Biochemist: The site on this CbiX/SirB N-terminal domain-containing protein from a Leptospiraceae bacterium mixes basic and acidic side chains with nonpolar ones. How does an antibody Fv pair those charges, which are costly to take out of water, while covering the greasy surface?

The target: MRSNRGFILLDHGSRRAEANAVVEAVAGEIQNRRPDLSVAWAHLEICPPDLRSVVANMAEDGKREIIVHPFMLAPGKHAARDIPGLVATLESEYPQISFRVTAPIGAHPDLATIVLDRAKV

The starting Fv: VH: EVQLLESGGGLEQPGGSLRLSCVVSGFTGSFDQMNWVRQAPGKGLEWVAIILRIGGATYHADSVKGRFTISRDDSKNTLFLQMNNLRAEDTAVYYCTTLYWDDDDEMSVFWGQGTLVTVSS VL: DIVMTQSPLSLPVSPGEPASISCRSTQSLLTDGYDLLDWYLQKPGQSPQLLIYLADNRASGVPDRFSGSGSGTYFTLKISRVEAEDFGVYYCVQSLKYPITFGQGTKLEIK

Here is the predicted structure of the unmutated complex.
Amino acid sequence: MRSNRGFILLDHGSRRAEANAVVEAVAGEIQNRRPDLSVAWAHLEICPPDLRSVVANMAEDGKREIIVHPFMLAPGKHAARDIPGLVATLESEYPQISFRVTAPIGAHPDLATIVLDRAKV
Amino acid sequence: EVQLLESGGGLEQPGGSLRLSCVVSGFTGSFDQMNWVRQAPGKGLEWVAIILRIGGATYHADSVKGRFTISRDDSKNTLFLQMNNLRAEDTAVYYCTTLYWDDDDEMSVFWGQGTLVTVSS
Amino acid sequence: DIVMTQSPLSLPVSPGEPASISCRSTQSLLTDGYDLLDWYLQKPGQSPQLLIYLADNRASGVPDRFSGSGSGTYFTLKISRVEAEDFGVYYCVQSLKYPITFGQGTKLEIK
């Protein structure tokens, strides 16, 4: 009937604009492929937009479900604690929204295809 | 060396207020999490409140929500707990505790010595 | 709320003997390959001190006789050879969901 699902790519954030543009470009590609989702990106720290601000915008748009994807190859121990902690505070602030944190990109099998394509071998 | 020193505990009547402080010394970085944890006499540990470095988000246990407020002053490296509308069941030793991730993705946790809060008629 | 249940609640042991303490959660604590479960020791008259974080990582300065294991909903802290300074109350704590919740504690005491 109507899209009530937000989808957020979440990276660490960087002082380098080129690094931040990667997650933005991927979010745009996902949005093009899935017009039924509301796709955005956010940074844990360093630069806007942060996760809280993106969630606030989605809440104003009436989203009832938000999926958070850690856009990271190998998140470390502190990201494993930080992301659930941050989401838990948002769950408390927005009890009307269901949050789900997915697995990160990690060593997904399709990455080998991407690497070989970039290497033109 | 990192040291945490709580103050502001004491004897108070039900319905009264106290403000706890936790001054941090020997640390120049930013803690990832700062908490208040309490322990009633002869009982176990109970988490009270948390403030996160990322986003400055806070969360309070249901037993204190609306009565207690965690906050911090980064310029003075101090954590606070404002305690209003005190009840007998708030009687406990209150610990401040902080969590830090170093550059090697190792977690350190620091605890103060605690400050006793007694609420009785 | 995630309920943390420790067993046993009291564990008498002689110095030099091994000790094992278990902790169960009502929900899996596993997220992204890490279990958000920590172990603390509170010695008599002292503040708690971190022993193990993320189920099996020994905190800095903690002797290697302490080890953590387990995943999901069941976790174990082991002391290979109890020393005099190891007596006190041991707590597990989860930080996956708020409120953060502690187990009820296990008192390790001289047999």
């Amino acid at each position: 009937m109507r899209s009530n699902r937000g989808f957020i790519l979440l990276d660490h954030g960087s002082r380098r604009a080129e690094a931040n543009a990667v997650v933005e470009a991927v979010a745009g590609e996902i949005q093009n492929r899935r017009p039924d989702l509301s796709v955005a990106w956010a940074h844990l720290e360093i630069c806007p937009p942060d996760l809280r601000s993106v969630v606030a915008n989605m809440a104003e748009d009436g989203k009832r479900e938000i999926i958070v994807h850690p856009f990271m190859l190998a998140p470390g121990k502190h990201a494993a604690r930080d992301i659930p902690g941050l989401v838990a505070t948002l769950e408390s602030e927005y009890p009307q929204i269901s949050f789900r944190v997915t697995a990160p990109i990690g060593a997904h099998p399709d990455l080998a295809t991407i690497v070989l394509d970039r290497a033109k071998v | 060396e990192v040291q945490l020193l709580e103050s502001g505990g004491g004897l108070e009547q039900p319905g009264g207020s106290l403000r706890l402080s936790c001054v941090v010394s020997g640390f120049t970085g930013s803690f990832d999490q700062m908490n208040w944890v309490r322990q009633a006499p002869g009982k176990g540990l109970e988490w009270v409140a948390i403030i996160l470095r990322i986003g400055g988000a806070t969360y309070h246990a249901d037993s204190v929500k609306g009565r207690f407020t965690i906050s911090r002053d980064d310029s003075k490296n101090t954590l606070f707990l404002q305690m209003n509308n005190l009840r007998a069941e708030d009687t406990a030793v209150y610990y401040c505790t902080t969590l830090y991730w170093d550059d090697d993705d190792e977690m350190s946790v620091f605890w103060g010595q605690g400050t006793l809060v007694t609420v009785s008629s | 709320d995630i309920v943390m249940t420790q067993s046993p609640l009291s564990l008498p042991v002689s110095p030099g003997e091994p000790a094992s303490i278990s902790c169960r959660s009502t929900q899996s604590l596993l997220t992204d390959g890490y279990d958000l479960l920590d172990w603390y020791l509170q010695k008599p008259g002292q503040s708690p001190q971190l022993l193990i974080y993320l189920a099996d990582n020994r905190a800095s300065g903690v002797p290697d006789r302490f080890s953590g294991s387990g995943s999901g909903t069941y976790f174990t802290l082991k002391i290979s050879r109890v020393e005099a300074e190891d007596f006190g109350v041991y707590y597990c704590v989860q930080s996956l969901k708020y409120p953060i919740t502690f187990g009820q504690g296990t008192k390790l005491e001289i047999k």

Structural biologist: The structures and binding effects we discuss are all computed, not measured. H: and L: mark heavy- and light-chain residues, numbered sequentially along each chain, and residues without a prefix belong to the target. Each trial is compared with the parent, the best design so far.

Biochemist: What happens in the first trial, H:W101->T/H:M107->Y/L:L36->S?

Structural biologist: It scores far below the parent. In CDR-H3, H:W101 lies against K77, H78 and R81, and H:M107 against R81, while L:L36 in CDR-L1 touches R81 and P84. The variant has no reliable placement, so its contacts are unknown. Shrinking two side chains and enlarging another may spoil the fit around R81, but no single mutation can be blamed.

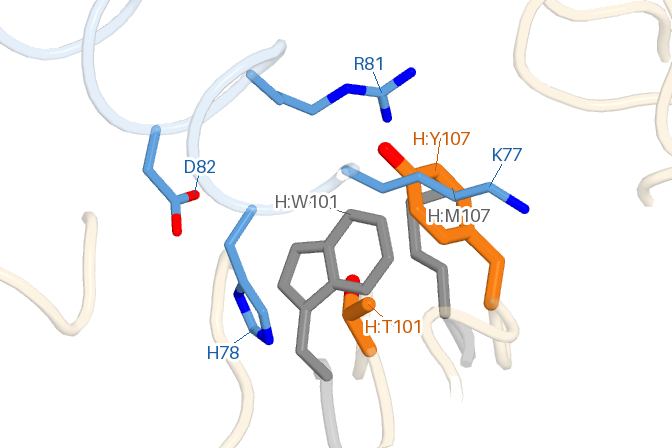
H:W101->T and H:M107->Y are shown near K77, H78, R81 and D82, with old side chains gray, new ones orange and target residues blue. Only one of the repeated predictions is pictured each time, with dashes for its possible hydrogen bonds; the description keeps to bonds found in a majority of the models.

Biochemist: And L:L96->W?

Structural biologist: That also scores far below the parent. The CDR-L3 leucine rests on P84, and with tryptophan the binding mode becomes uncertain. Both are hydrophobic, so I suspect the rigid indole is too bulky for the space.

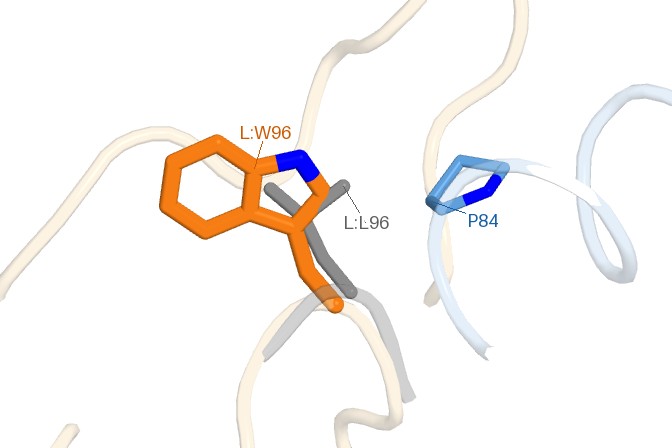
L:L96->W is shown beside P84.

Biochemist: How does L:D38->Q fare?

Structural biologist: It falls far below the parent. L:D38, in CDR-L1, forms a salt bridge with R81. Glutamine can hydrogen-bond, but it is longer and uncharged, and the prediction finds no convincing arrangement for the complex. The arginine probably needs a countercharge here.

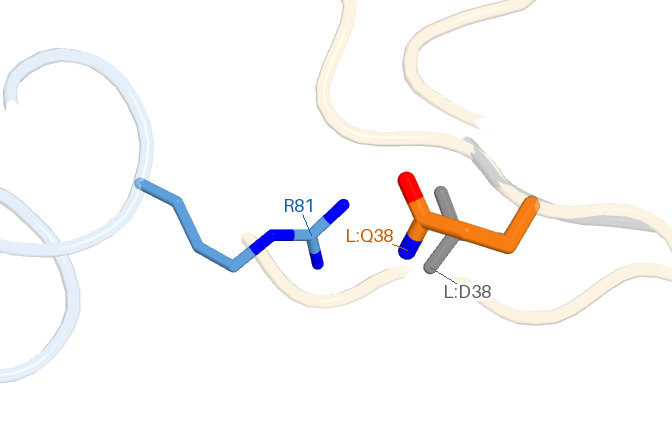
L:D38->Q is shown with R81, the variant overlaid on the parent's pose.

Biochemist: What about H:S30->R/H:M34->E/H:G55->L?

Structural biologist: The combination scores far below the parent. H:S30 and H:M34 in CDR-H1 have no stable contact with the target, and H:G55 in CDR-H2 only grazes R52. The old contacts don't explain the result, and the new ones can't be trusted. This methionine usually points into an antibody's core, so a buried glutamate is one possible cause.

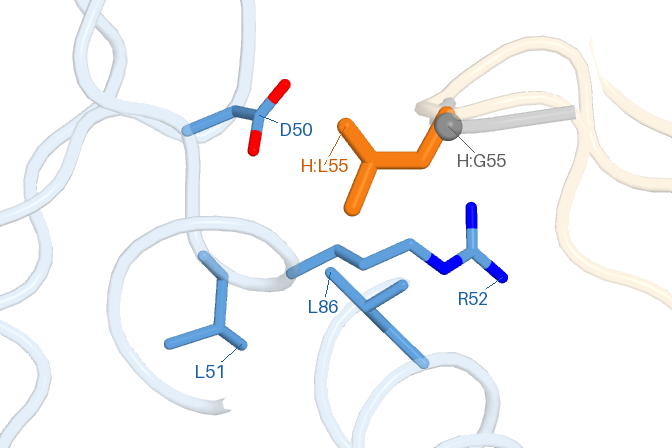
H:G55->L is shown among D50, L51, R52 and L86.

Biochemist: Next is H:L99->D/H:M107->Y/L:Y53->D.

Structural biologist: Its score is far below the parent's. H:L99 and H:M107 both press on R81 from CDR-H3, and the framework residue L:Y53 brushes K77 and R81. Acids might seem to suit these basic residues, yet no dependable complex emerges. They may cost nonpolar packing without reaching a partner, although H:M107->Y, shared with the first trial, could also be responsible.

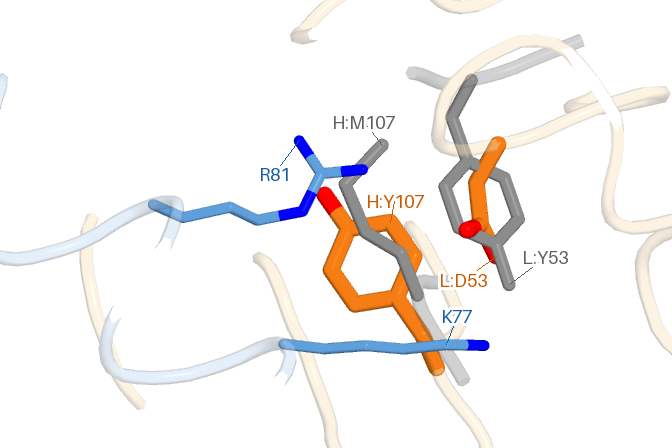
L:Y53->D and H:M107->Y are shown around K77 and R81.

Biochemist: What does H:R53->H do?

Structural biologist: It drops the design far below the parent. This CDR-H2 arginine makes a salt bridge with E45, in a target loop. Histidine is shorter and mostly neutral, so it probably cannot maintain that pairing, and the variant's orientation is left unresolved.

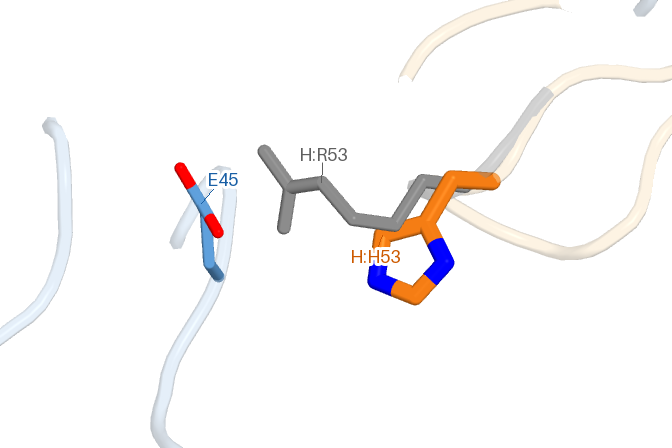
H:R53->H is shown next to E45.

Biochemist: And H:L99->V/L:D32->N/L:S95->R?

Structural biologist: Together they score far below the parent. Beforehand, H:L99 touches R81, L:D32 in CDR-L1 touches P104, and L:S95 in CDR-L3 hydrogen-bonds to R81. Afterwards, the docking is unreliable. A new arginine could crowd and repel R81, but this trial cannot separate that from the other mutations.

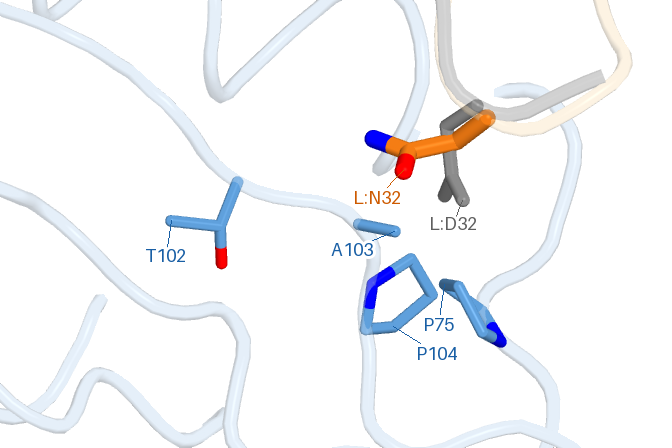
L:D32->N is shown near P75, T102, A103 and P104, with the variant superimposed on the parent's pose.

Biochemist: Where does L:D38->G land?

Structural biologist: Far below the parent, with no well-defined complex. Glycine removes the side chain that pairs with R81. Since both a larger neutral residue and a smaller one do badly, the lost charge is the simplest explanation.

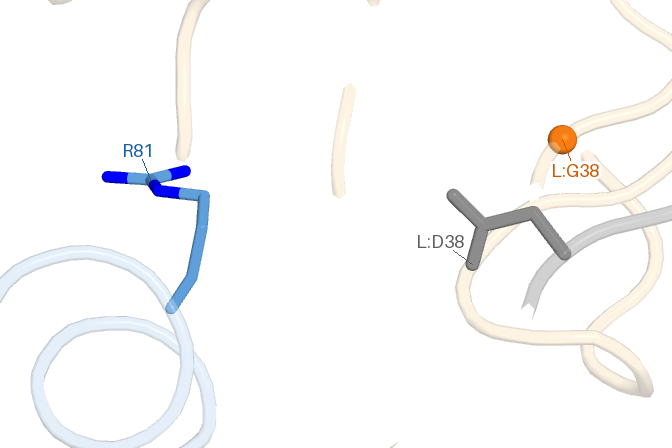
L:D38->G is shown with R81.

Biochemist: What comes of H:W101->Y/H:D105->W/H:E106->Q?

Structural biologist: This CDR-H3 variant scores far below the parent and cannot be placed with confidence. H:W101 originally covers K77, H78 and R81, and H:E106 has no lasting contact. H:D105 sits against G76 and K77 and hydrogen-bonds to the backbone of K77 and H78. A carboxylate suits the exposed amides at the start of a helix, and tryptophan cannot accept those bonds. That is my main suspect, though it is not isolated.

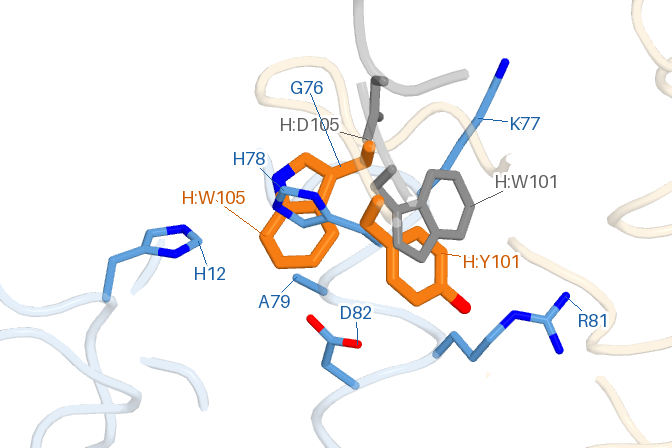
H:W101->Y and H:D105->W are shown near G76, K77, H78 and R81, with the variant laid over the parent's pose.

Biochemist: How about H:I54->R/L:Y34->E/L:L54->Y?

Structural biologist: Here too the score is far below the parent's. H:I54 in CDR-H2 contacts L44 and D82, L:Y34 in CDR-L1 lies over G76, K77 and A80, and L:L54 in CDR-L2 touches K77. Two packing residues become charged and another grows, which may disturb several patches at once. There is no credible model of the variant to tell us which matters.

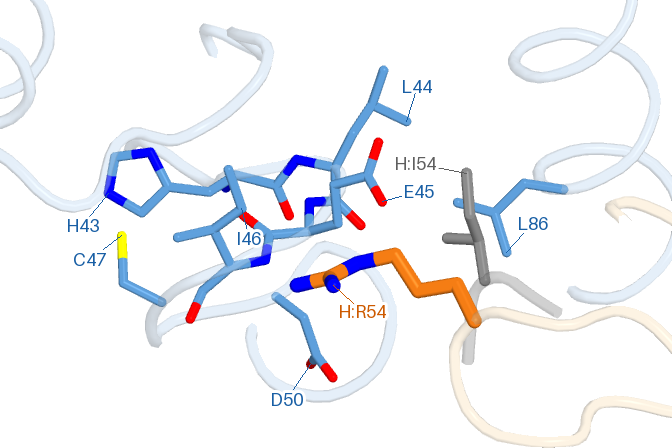
H:I54->R is shown near L44, E45, D50 and L86, with the variant aligned onto the parent's pose.

Biochemist: What happens with L:D32->I?

Structural biologist: It scores far above the parent and takes its place. The aspartate touches only P104, whereas isoleucine nestles among P70, P75, A80, I83, P84, V101 and P104. This nonpolar pocket offers little to a carboxylate, so filling it with a branched hydrocarbon probably explains the gain. The earlier asparagine, which came with other mutations, is still polar. Elsewhere, H:D105 gains a hydrogen bond to H78, while L:L36 loses contact with R81 and L:L96 with P84.

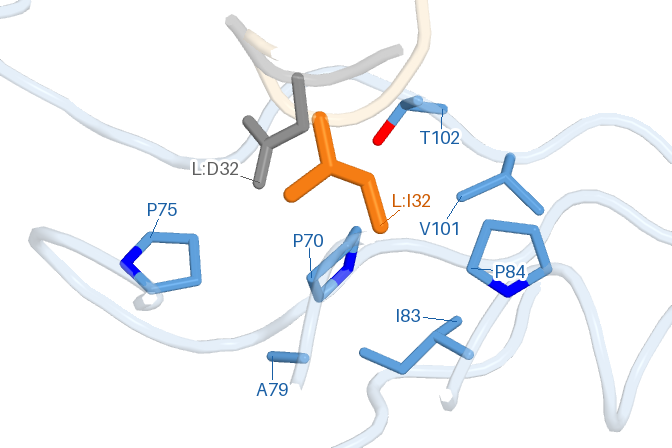
L:D32->I is shown among P70, P75, I83, P84 and V101.

Biochemist: On that parent, what does H:G55->Q do?

Structural biologist: It scores above the parent and is carried forward. Glycine makes no consistent contact here, while glutamine reaches across to lie against D50. A neutral polar side chain plausibly adds contact without repelling that acid. The position evidently has room for a side chain, so the earlier trial containing leucine is no argument for keeping glycine.

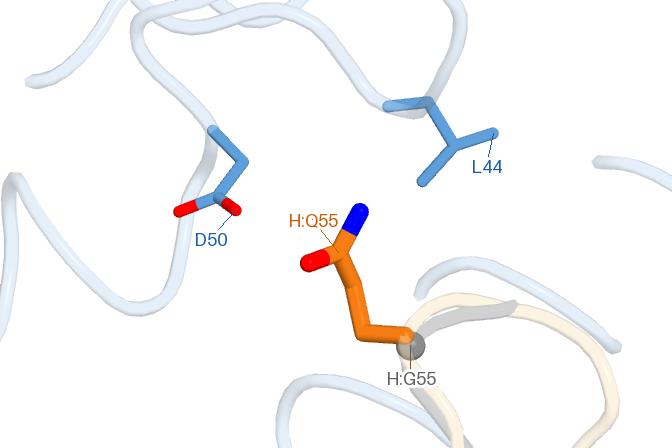
H:G55->Q is shown with L44 and D50.

Biochemist: And H:Q33->E/H:L52->R/H:A57->G?

Structural biologist: This scores above the parent, and all three mutations are kept. In CDR-H1, H:Q33 has no regular partner, but H:E33 lies against R81 and forms a salt bridge with it, despite being close to the like-charged D82. In CDR-H2, H:L52 only skims G85, L86 and T89, whereas H:R52 pairs with D82 and rests on G85. H:G57 gives up the alanine's packing on T89, merely brushing it and the target's R52.

Meanwhile, H:Q55 gains a hydrogen bond to the H43 backbone, L:Y53 gains one to K77, and L:Y98 loses contact with G85. Matching the adjacent R81 and D82 with opposite charges is an appealing explanation, but the credit belongs to the set.

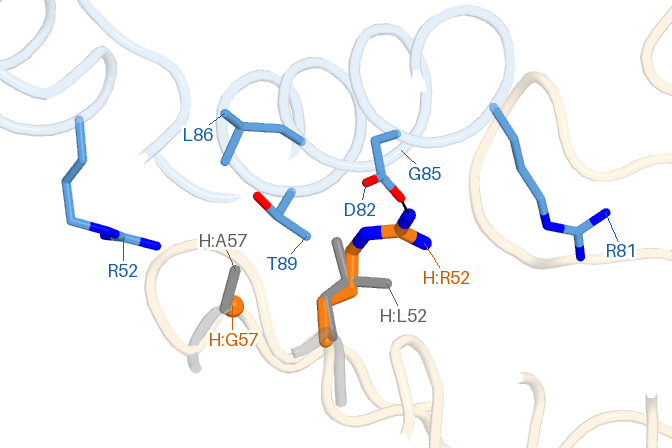
H:L52->R and H:A57->G are shown near the target's R52, R81, D82, G85, L86 and T89.

Biochemist: What about H:I54->V/H:W101->F/L:S95->G?

Structural biologist: It scores about level with the parent, which stays. Valine keeps the isoleucine's contacts with L44, E45 and D82, and phenylalanine keeps the tryptophan's with K77, H78 and R81. Glycine loses the serine's hydrogen bond to R81. Elsewhere, H:D32 gains contact with H78 and L:Y98 a hydrogen bond to T89. The H:R52 salt bridge to D82 disappears, but so does the close approach of H:E33 to that acid. The smaller side chains seem tolerated together, though gains and losses may be cancelling.

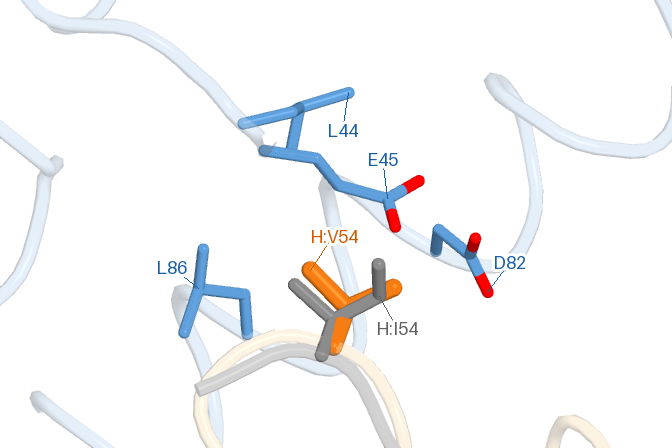
H:I54->V is shown with L44, E45, D82 and L86.

Biochemist: Which design is best overall?

Structural biologist: The one carrying L:D32->I, H:G55->Q and H:Q33->E/H:L52->R/H:A57->G. It scores far above the starting Fv, and its interface is predicted with confidence.

Its sequence: VH: EVQLLESGGGLEQPGGSLRLSCVVSGFTGSFDEMNWVRQAPGKGLEWVAIIRRIQGGTYHADSVKGRFTISRDDSKNTLFLQMNNLRAEDTAVYYCTTLYWDDDDEMSVFWGQGTLVTVSS VL: DIVMTQSPLSLPVSPGEPASISCRSTQSLLTIGYDLLDWYLQKPGQSPQLLIYLADNRASGVPDRFSGSGSGTYFTLKISRVEAEDFGVYYCVQSLKYPITFGQGTKLEIK

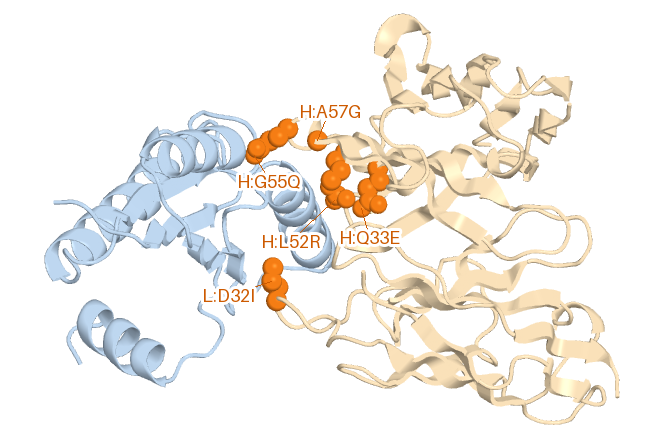
The whole final complex is shown with the target pale blue, the binder pale orange and side chains that differ from the start as orange spheres.

Biochemist: So what does this target want from a binder?

Structural biologist: The predictions favor a branched hydrophobic residue at L:32, filling the pocket around P75, I83 and V101, and a glutamine at H:55 beside D50. They favor matched charges, with L:D38 on R81 and H:R53 on E45 the best supported. H:E33 on R81 and H:R52 on D82 are supported only as part of a group.

Around these, the best model has an aromatic ring at H:101 across K77, H78 and R81, an aspartate at H:105 holding the backbone of K77 and H78, and medium-sized nonpolar residues at H:54, H:99 and H:107. The predictions argue against removing the charge at L:38 or H:53, putting a bulky ring at L:96, or leaving an acid at L:32. Less certainly, since the evidence comes from combined mutations, they discourage trading packing residues for charged ones just because an opposite charge lies nearby.